Target, the small acid-soluble spore protein Tlp from Jeotgalibacillus: MTNHEKCRSKQQRAKVNRMEEMVQNTIDNARDAEFALEHADTKQQADQIKVKNEHRKESVKAAKKEIQDERERF

Starting design, an 85-residue minibinder: DEEREFVRFLDRLAEKAGRARLDERDIEELREFAERFPNPSPETQKVIRKVIRKAAAALSSGSAAASPAARSRLRELAWILAQLL

Predicted structure:
Amino acid sequence: MTNHEKCRSKQQRAKVNRMEEMVQNTIDNARDAEFALEHADTKQQADQIKVKNEHRKESVKAAKKEIQDERERF
Amino acid sequence: DEEREFVRFLDRLAEKAGRARLDERDIEELREFAERFPNPSPETQKVIRKVIRKAAAALSSGSAAASPAARSRLRELAWILAQLL
Repeated sequence: MTNHEKCRSKQQRAKVNRMEEMVQNTIDNARDAEFALEHADTKQQADQIKVKNEHRKESVKAAKKEIQDERERF
Repeated sequence: DEEREFVRFLDRLAEKAGRARLDERDIEELREFAERFPNPSPETQKVIRKVIRKAAAALSSGSAAASPAARSRLRELAWILAQLL
């Protein structure tokens, strides 16, 4: 392994770690926003949280696929 | 730097929410911060989640939020913060 290849490998591991942190942050956001859903004053407020959580679920799916793709490049 | 001011405010809100001692000024100030920081950093989002959890716990227990007005302020707090996540 050349020095250039070792540097790229370390950069890619750091990239994967950041991606995993962002995924976990999104999962935690969705979970804690559900608490606000349980106590929403109106149907409109509840629906807005539900829509955002659906988008979060899709973002997590896409990000997990991207993380797997990034790992398979090694 | 201005976002660090928001974080300090959120930390104060977490204490007040846990004790059901929010007043209307706290809610108005939160709305002002939410307009200034509609897309807070991941680090700020962690603090936002803490405040939401404190408010939800107070609402679920019933004992910390004795009045309808106090419960309404806790629900509004959680709603506003959830929009920033």

The site is a mostly helical surface running from Asn25 to Arg56 of the target, with a few nonpolar side chains among many polar and charged ones. The binder faces it with helices 3 and 4. All structures here are computed rather than measured, and each gain or loss in binding reflects how a structure prediction model rates that variant's interface.

## Ala56Pro

Problem: What does Ala56Pro, in the binder's helix 3, do to the starting design?

Solution: Predicted binding is far weaker. The alanine rests against target Phe35, while the proline variant has no reliably modelled complex. Proline lacks the backbone NH needed for helical hydrogen bonding, so it probably distorts this helix. The starting design remains the current lead.

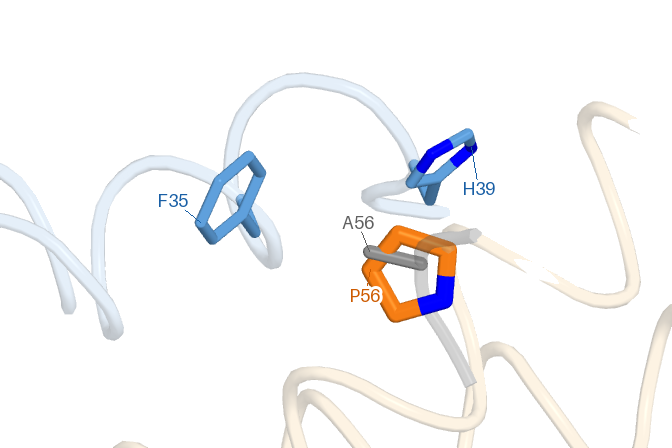
Ala56Pro, with the old side chain in gray, the new one in orange, and target Phe35 and His39 in blue. Each close-up shows one of several predicted models, with close polar atoms joined by dashes; the text counts only contacts that most of the models share.

## Trp79Arg

Problem: How does Trp79Arg, in helix 4, compare?

Solution: It ranks far lower and is dropped. Tryptophan lies across target Gln45, Gln48 and Ile49; with arginine, the binder's placement becomes uncertain. A flexible, charged chain seems a poor substitute for a flat ring over the nonpolar isoleucine.

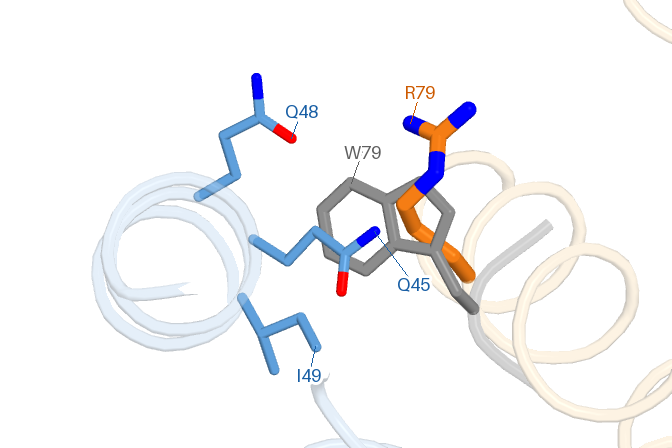
Trp79Arg with target Gln45, Gln48 and Ile49.

## Ala78Ile

Problem: What follows when Ala78Ile enlarges the neighboring side chain on helix 4?

Solution: The change is expected to reduce affinity sharply. Binder Ala78 meets target Ala36, and isoleucine yields no convincing bound arrangement. Facing alanines let helices approach closely, which a branched side chain may prevent. Alanine stays.

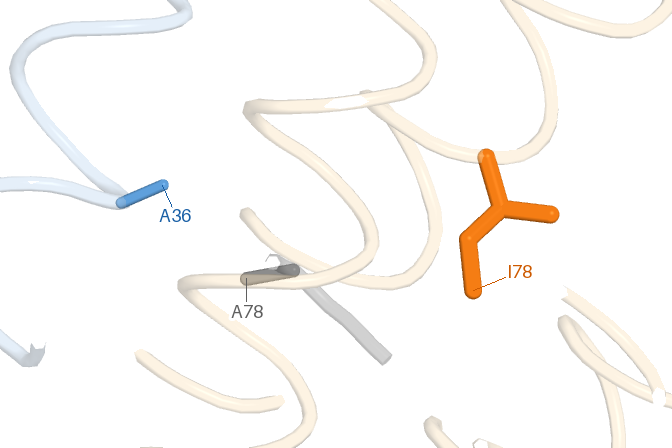
Ala78Ile laid onto the earlier design's pose, beside target Ala36.

## Trp79Thr

Problem: Where does Trp79Thr, with its small polar side chain, rank?

Solution: It ranks lower than the current lead and is set aside. The tryptophan's contacts with target Gln45, Gln48 and Ile49 give way to an uncertain complex. Threonine is probably too short to cover the same surface.

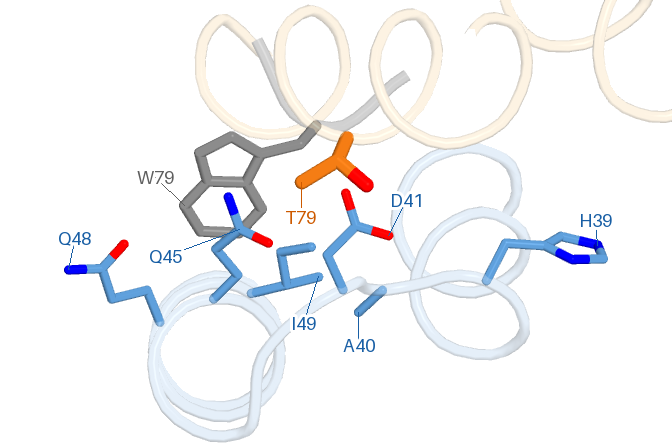
Trp79Thr among target residues including Gln45, Gln48 and Ile49.

## Arg49Tyr

Problem: Arg49Tyr trades a charge for a ring in helix 3. What is the effect?

Solution: Predicted binding is much weaker, so arginine is retained. It hydrogen-bonds to target Asn25 and Asn29, lies against Asp28 and forms a salt bridge with Asp32. The tyrosine variant cannot be placed dependably, plausibly because one neutral hydroxyl cannot sustain that network.

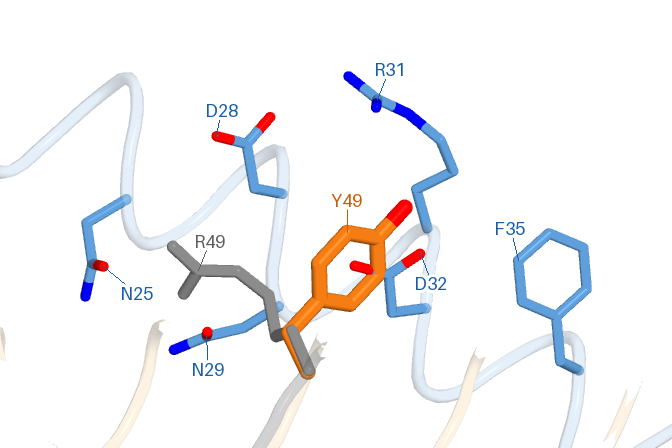
Arg49Tyr overlaid on the earlier pose, near target Asn25, Asp28, Asn29 and Asp32.

## Ser60Glu

Problem: What happens with Ser60Glu, farther along helix 3?

Solution: This change is expected to enhance affinity, and the variant becomes the current lead. Serine only grazes target His39, whereas the longer glutamate rests against it and forms a hydrogen bond. That gain appears to outweigh the like charge of nearby target Glu38.

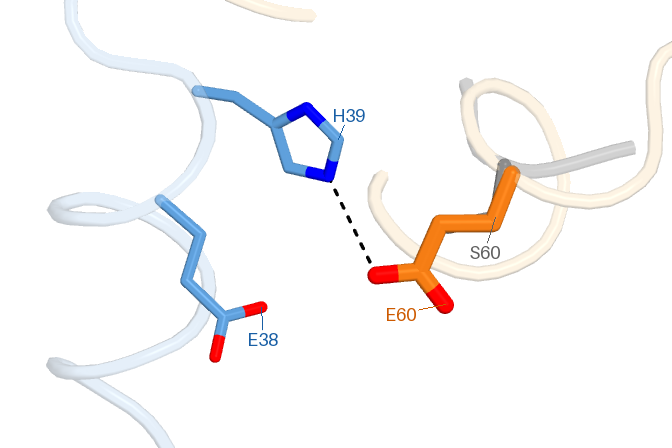
Ser60Glu with target Glu38 and His39.

## Arg49Glu

Problem: With binder Glu60 in place, how does the charge reversal Arg49Glu fare?

Solution: It ranks far lower and is discarded. No trustworthy complex emerges to replace arginine's bonds to target Asn25, Asn29 and Asp32. Glutamate would likely be repelled by target Asp28 and Asp32. Taken with the tyrosine result, this suggests a preference for a positively charged hydrogen-bond donor.

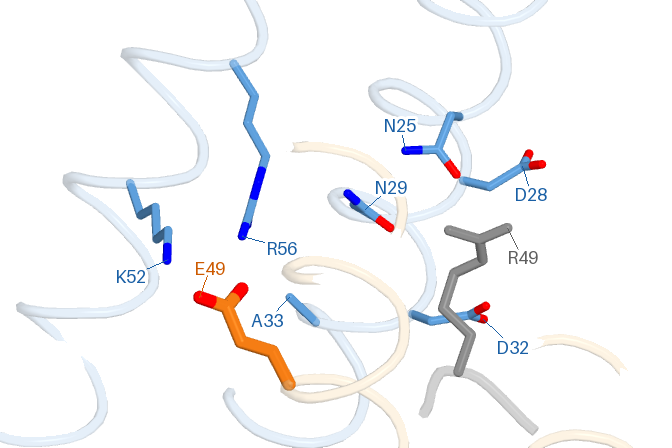
Arg49Glu superimposed on the earlier pose, near target Asn25, Asp28, Asn29 and Asp32.

## Ala82Gly

Problem: Ala82Gly removes one methyl group from helix 4. What results?

Solution: Predicted binding is far weaker, and alanine is kept. Its methyl sits against target Ala33, and without it the model settles on no clear binding mode. Glycine may both leave a gap and loosen the helix.

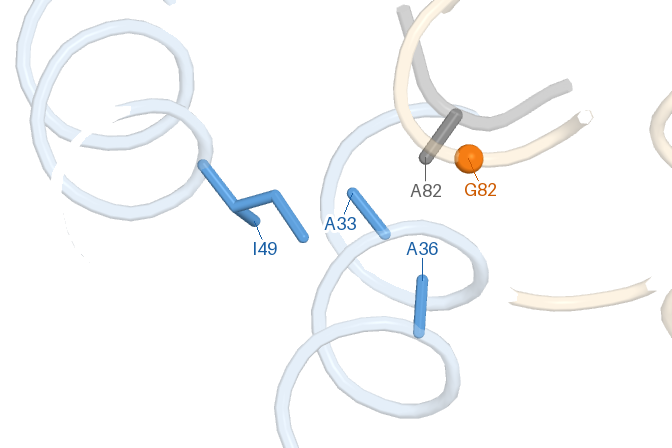
Ala82Gly with target Ala33, Ala36 and Ile49.

## Leu84Glu

Problem: What does Leu84Glu do at the end of helix 4?

Solution: It is expected to reduce affinity greatly and is not carried forward. Leucine only brushes target Lys52, yet the glutamate variant has no dependable placement. The contacts do not explain so large a loss.

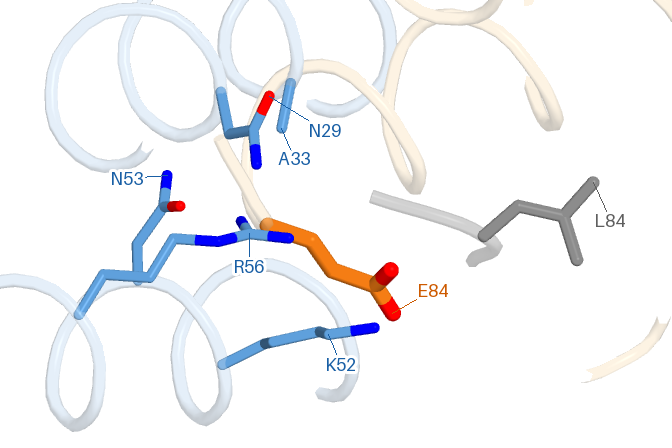
Leu84Glu laid onto the earlier pose, with target residues including Lys52, Asn53 and Arg56.

## Arg75Tyr

Problem: How does Arg75Tyr, earlier in helix 4, compare with the current lead?

Solution: The variant ranks much lower, so arginine stays. It lies against target His39 and Asp41 and forms a salt bridge with the latter. With tyrosine the complex is poorly defined, perhaps because a neutral ring cannot replace that charge pair.

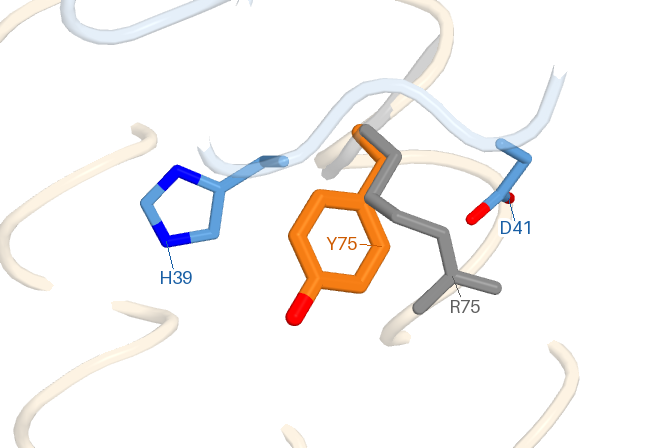
Arg75Tyr with target His39 and Asp41.

## Ala56Glu

Problem: Back in helix 3, what comes of Ala56Glu?

Solution: Predicted binding is much weaker, and the change is dropped. Alanine's close fit against target Phe35 gives way to an unreliable model of the complex. Glutamate suits helices far better than proline does, so the likely difficulty here is bulk and charge beside an aromatic ring.

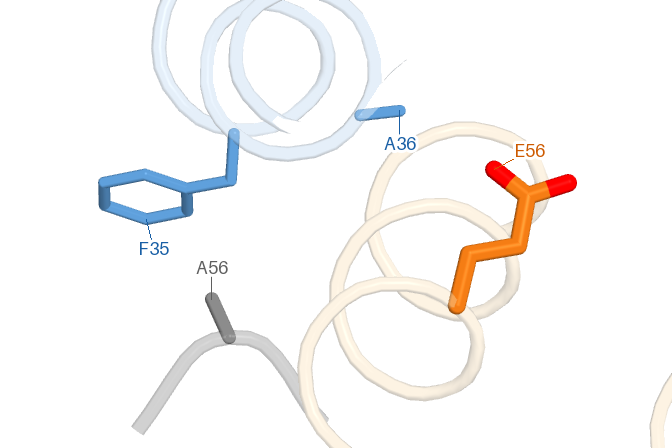
Ala56Glu overlaid on the earlier pose, beside target Phe35 and Ala36.

## Pro42Gln

Problem: What is the effect of Pro42Gln, near the start of helix 3?

Solution: Predicted binding is about the same, and the current lead keeps proline. Proline skims target Met22 and Asn25, while glutamine makes fuller contact with that asparagine. Extra contact at this edge of the site seems to count for little.

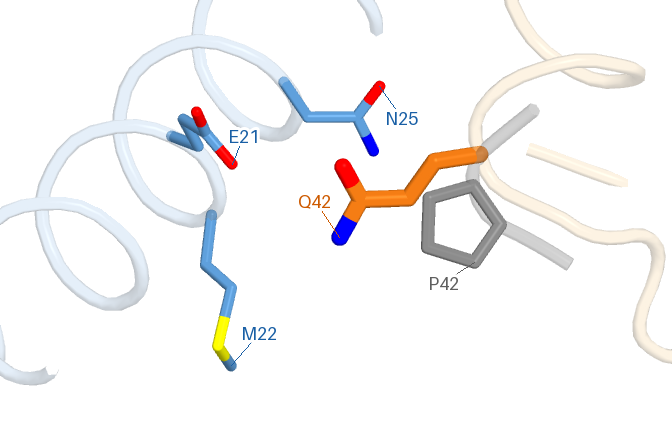
Pro42Gln with target Glu21, Met22 and Asn25.

## Trp79Tyr

Problem: Trp79Tyr exchanges one aromatic side chain for another in helix 4. Where does it rank?

Solution: It ranks higher and joins Ser60Glu in the current lead. Just before this change, tryptophan contacts target Gln45 and Ile49. Tyrosine keeps both and adds a hydrogen bond to target Gln48, while binder Ala82 gains a backbone hydrogen bond to target Arg56. Given the arginine and threonine results, the position appears to need a ring, with the hydroxyl a useful addition.

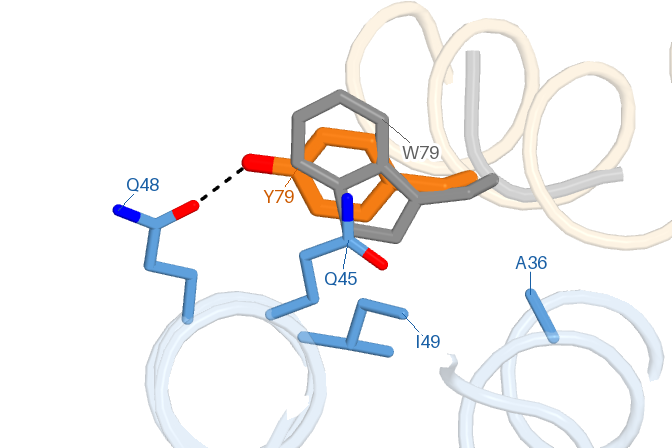
Trp79Tyr with target Ala36, Gln45, Gln48 and Ile49.

## Gln83Asn

Problem: What happens when Gln83Asn shortens a side chain in helix 4?

Solution: The ranking is essentially unchanged, and the change is not adopted. Both residues make a backbone hydrogen bond to target Lys52, an interaction that presumably depends little on side-chain length.

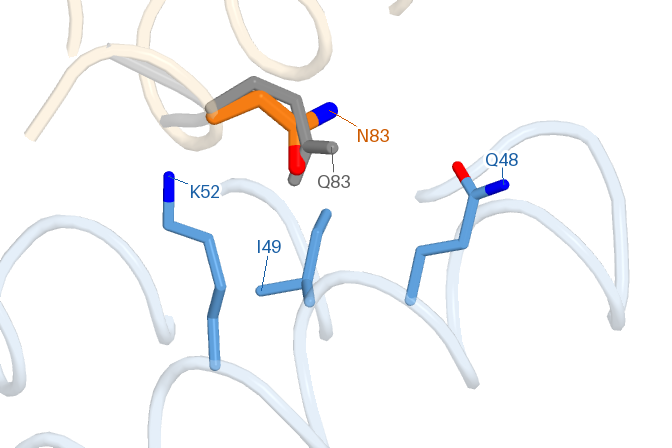
Gln83Asn with target Gln48, Ile49 and Lys52.

## Gln83Met

Problem: How does Gln83Met fare at the same position?

Solution: Predicted binding is stronger, making this variant the current lead. Methionine preserves the backbone hydrogen bond to target Lys52 and also settles against target Gln48, Ile49 and Lys52. Its flexible, nonpolar chain probably suits the isoleucine and the neighboring carbon chains better than either amide does. The gain comes even though binder Ile52 loses contact with target Phe35.

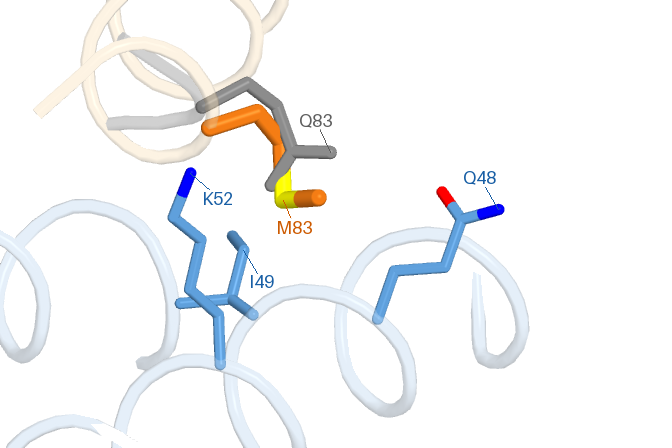
Gln83Met with target Gln48, Ile49 and Lys52.

## Leu85Thr

Problem: What does Leu85Thr do at the binder's C-terminus?

Solution: Expected affinity stays about level, so leucine remains. Leucine touches target Asn29 and makes backbone hydrogen bonds to target Lys52 and Arg56. Threonine keeps the asparagine contact, adds a backbone hydrogen bond there and hydrogen-bonds to the arginine, but loses the bond to the lysine. Elsewhere, binder Ile52 gains contact with target Asp32, and binder Ala82 loses contact with target Ile49. These exchanges may simply cancel.

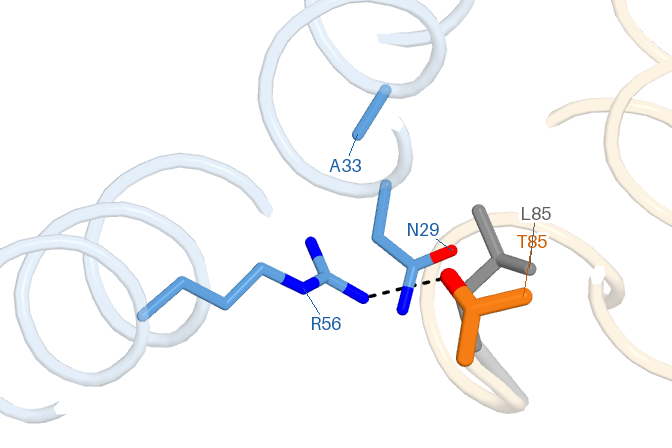
Leu85Thr with target Asn29, Ala33 and Arg56.

## Leu59Gln

Problem: Leu59Gln puts a polar side chain of similar size into helix 3. What follows?

Solution: The variant ranks far lower and is set aside. Leucine leans on target His39, whereas glutamine leaves the bound arrangement in doubt. This side of the histidine ring seems to favor a nonpolar partner.

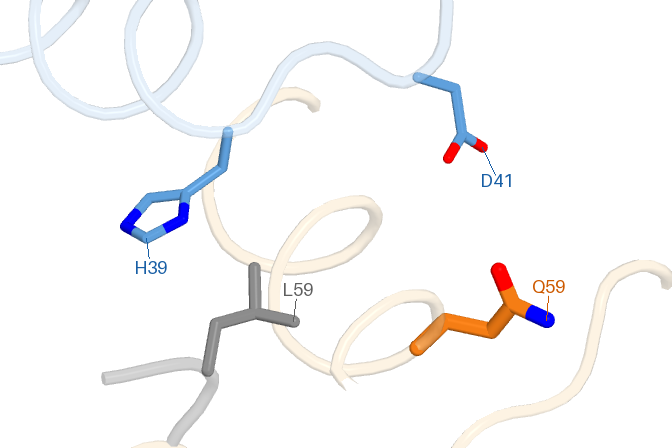
Leu59Gln superimposed on the earlier pose, near target His39 and Asp41.

## What the target favors

The best design carries Ser60Glu + Trp79Tyr + Gln83Met. It ranks far higher than the starting design, and its interface is predicted with confidence.

Final sequence: DEEREFVRFLDRLAEKAGRARLDERDIEELREFAERFPNPSPETQKVIRKVIRKAAAALESGSAAASPAARSRLRELAYILAMLL

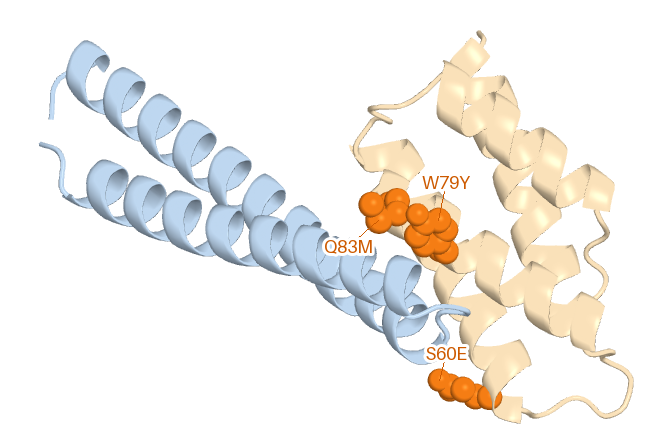
The final complex, with the target in pale blue, the binder in pale orange and the side chains changed from the start as orange spheres.

The predictions favor arginine at binder positions 49 and 75, facing the target's acidic Asp28 and Asp32 at one spot and Asp41 at the other. They also favor alanine at binder positions 56, 78 and 82, fitted against target Phe35, Ala36 and Ala33 respectively. Around target His39, the preferred pair is a nonpolar leucine at binder position 59 and a hydrogen-bonding glutamate at 60. The patch around target Gln48 and Ile49 is best served by an aromatic ring with a hydroxyl at binder position 79 and a flexible, nonpolar methionine at 83.

On the binder, the predictions argue against tyrosine in place of either arginine, glutamate at 49, 56 or 84, proline at 56, added bulk at 78, glycine at 82, a polar amide at 59 and loss of the ring at 79. Positions 42 and 85 each tolerate the one change tried. Overall, the modelled preference is for close-fitting helices that keep their small side chains and paired charges, with added contact around target His39, Gln48 and Ile49.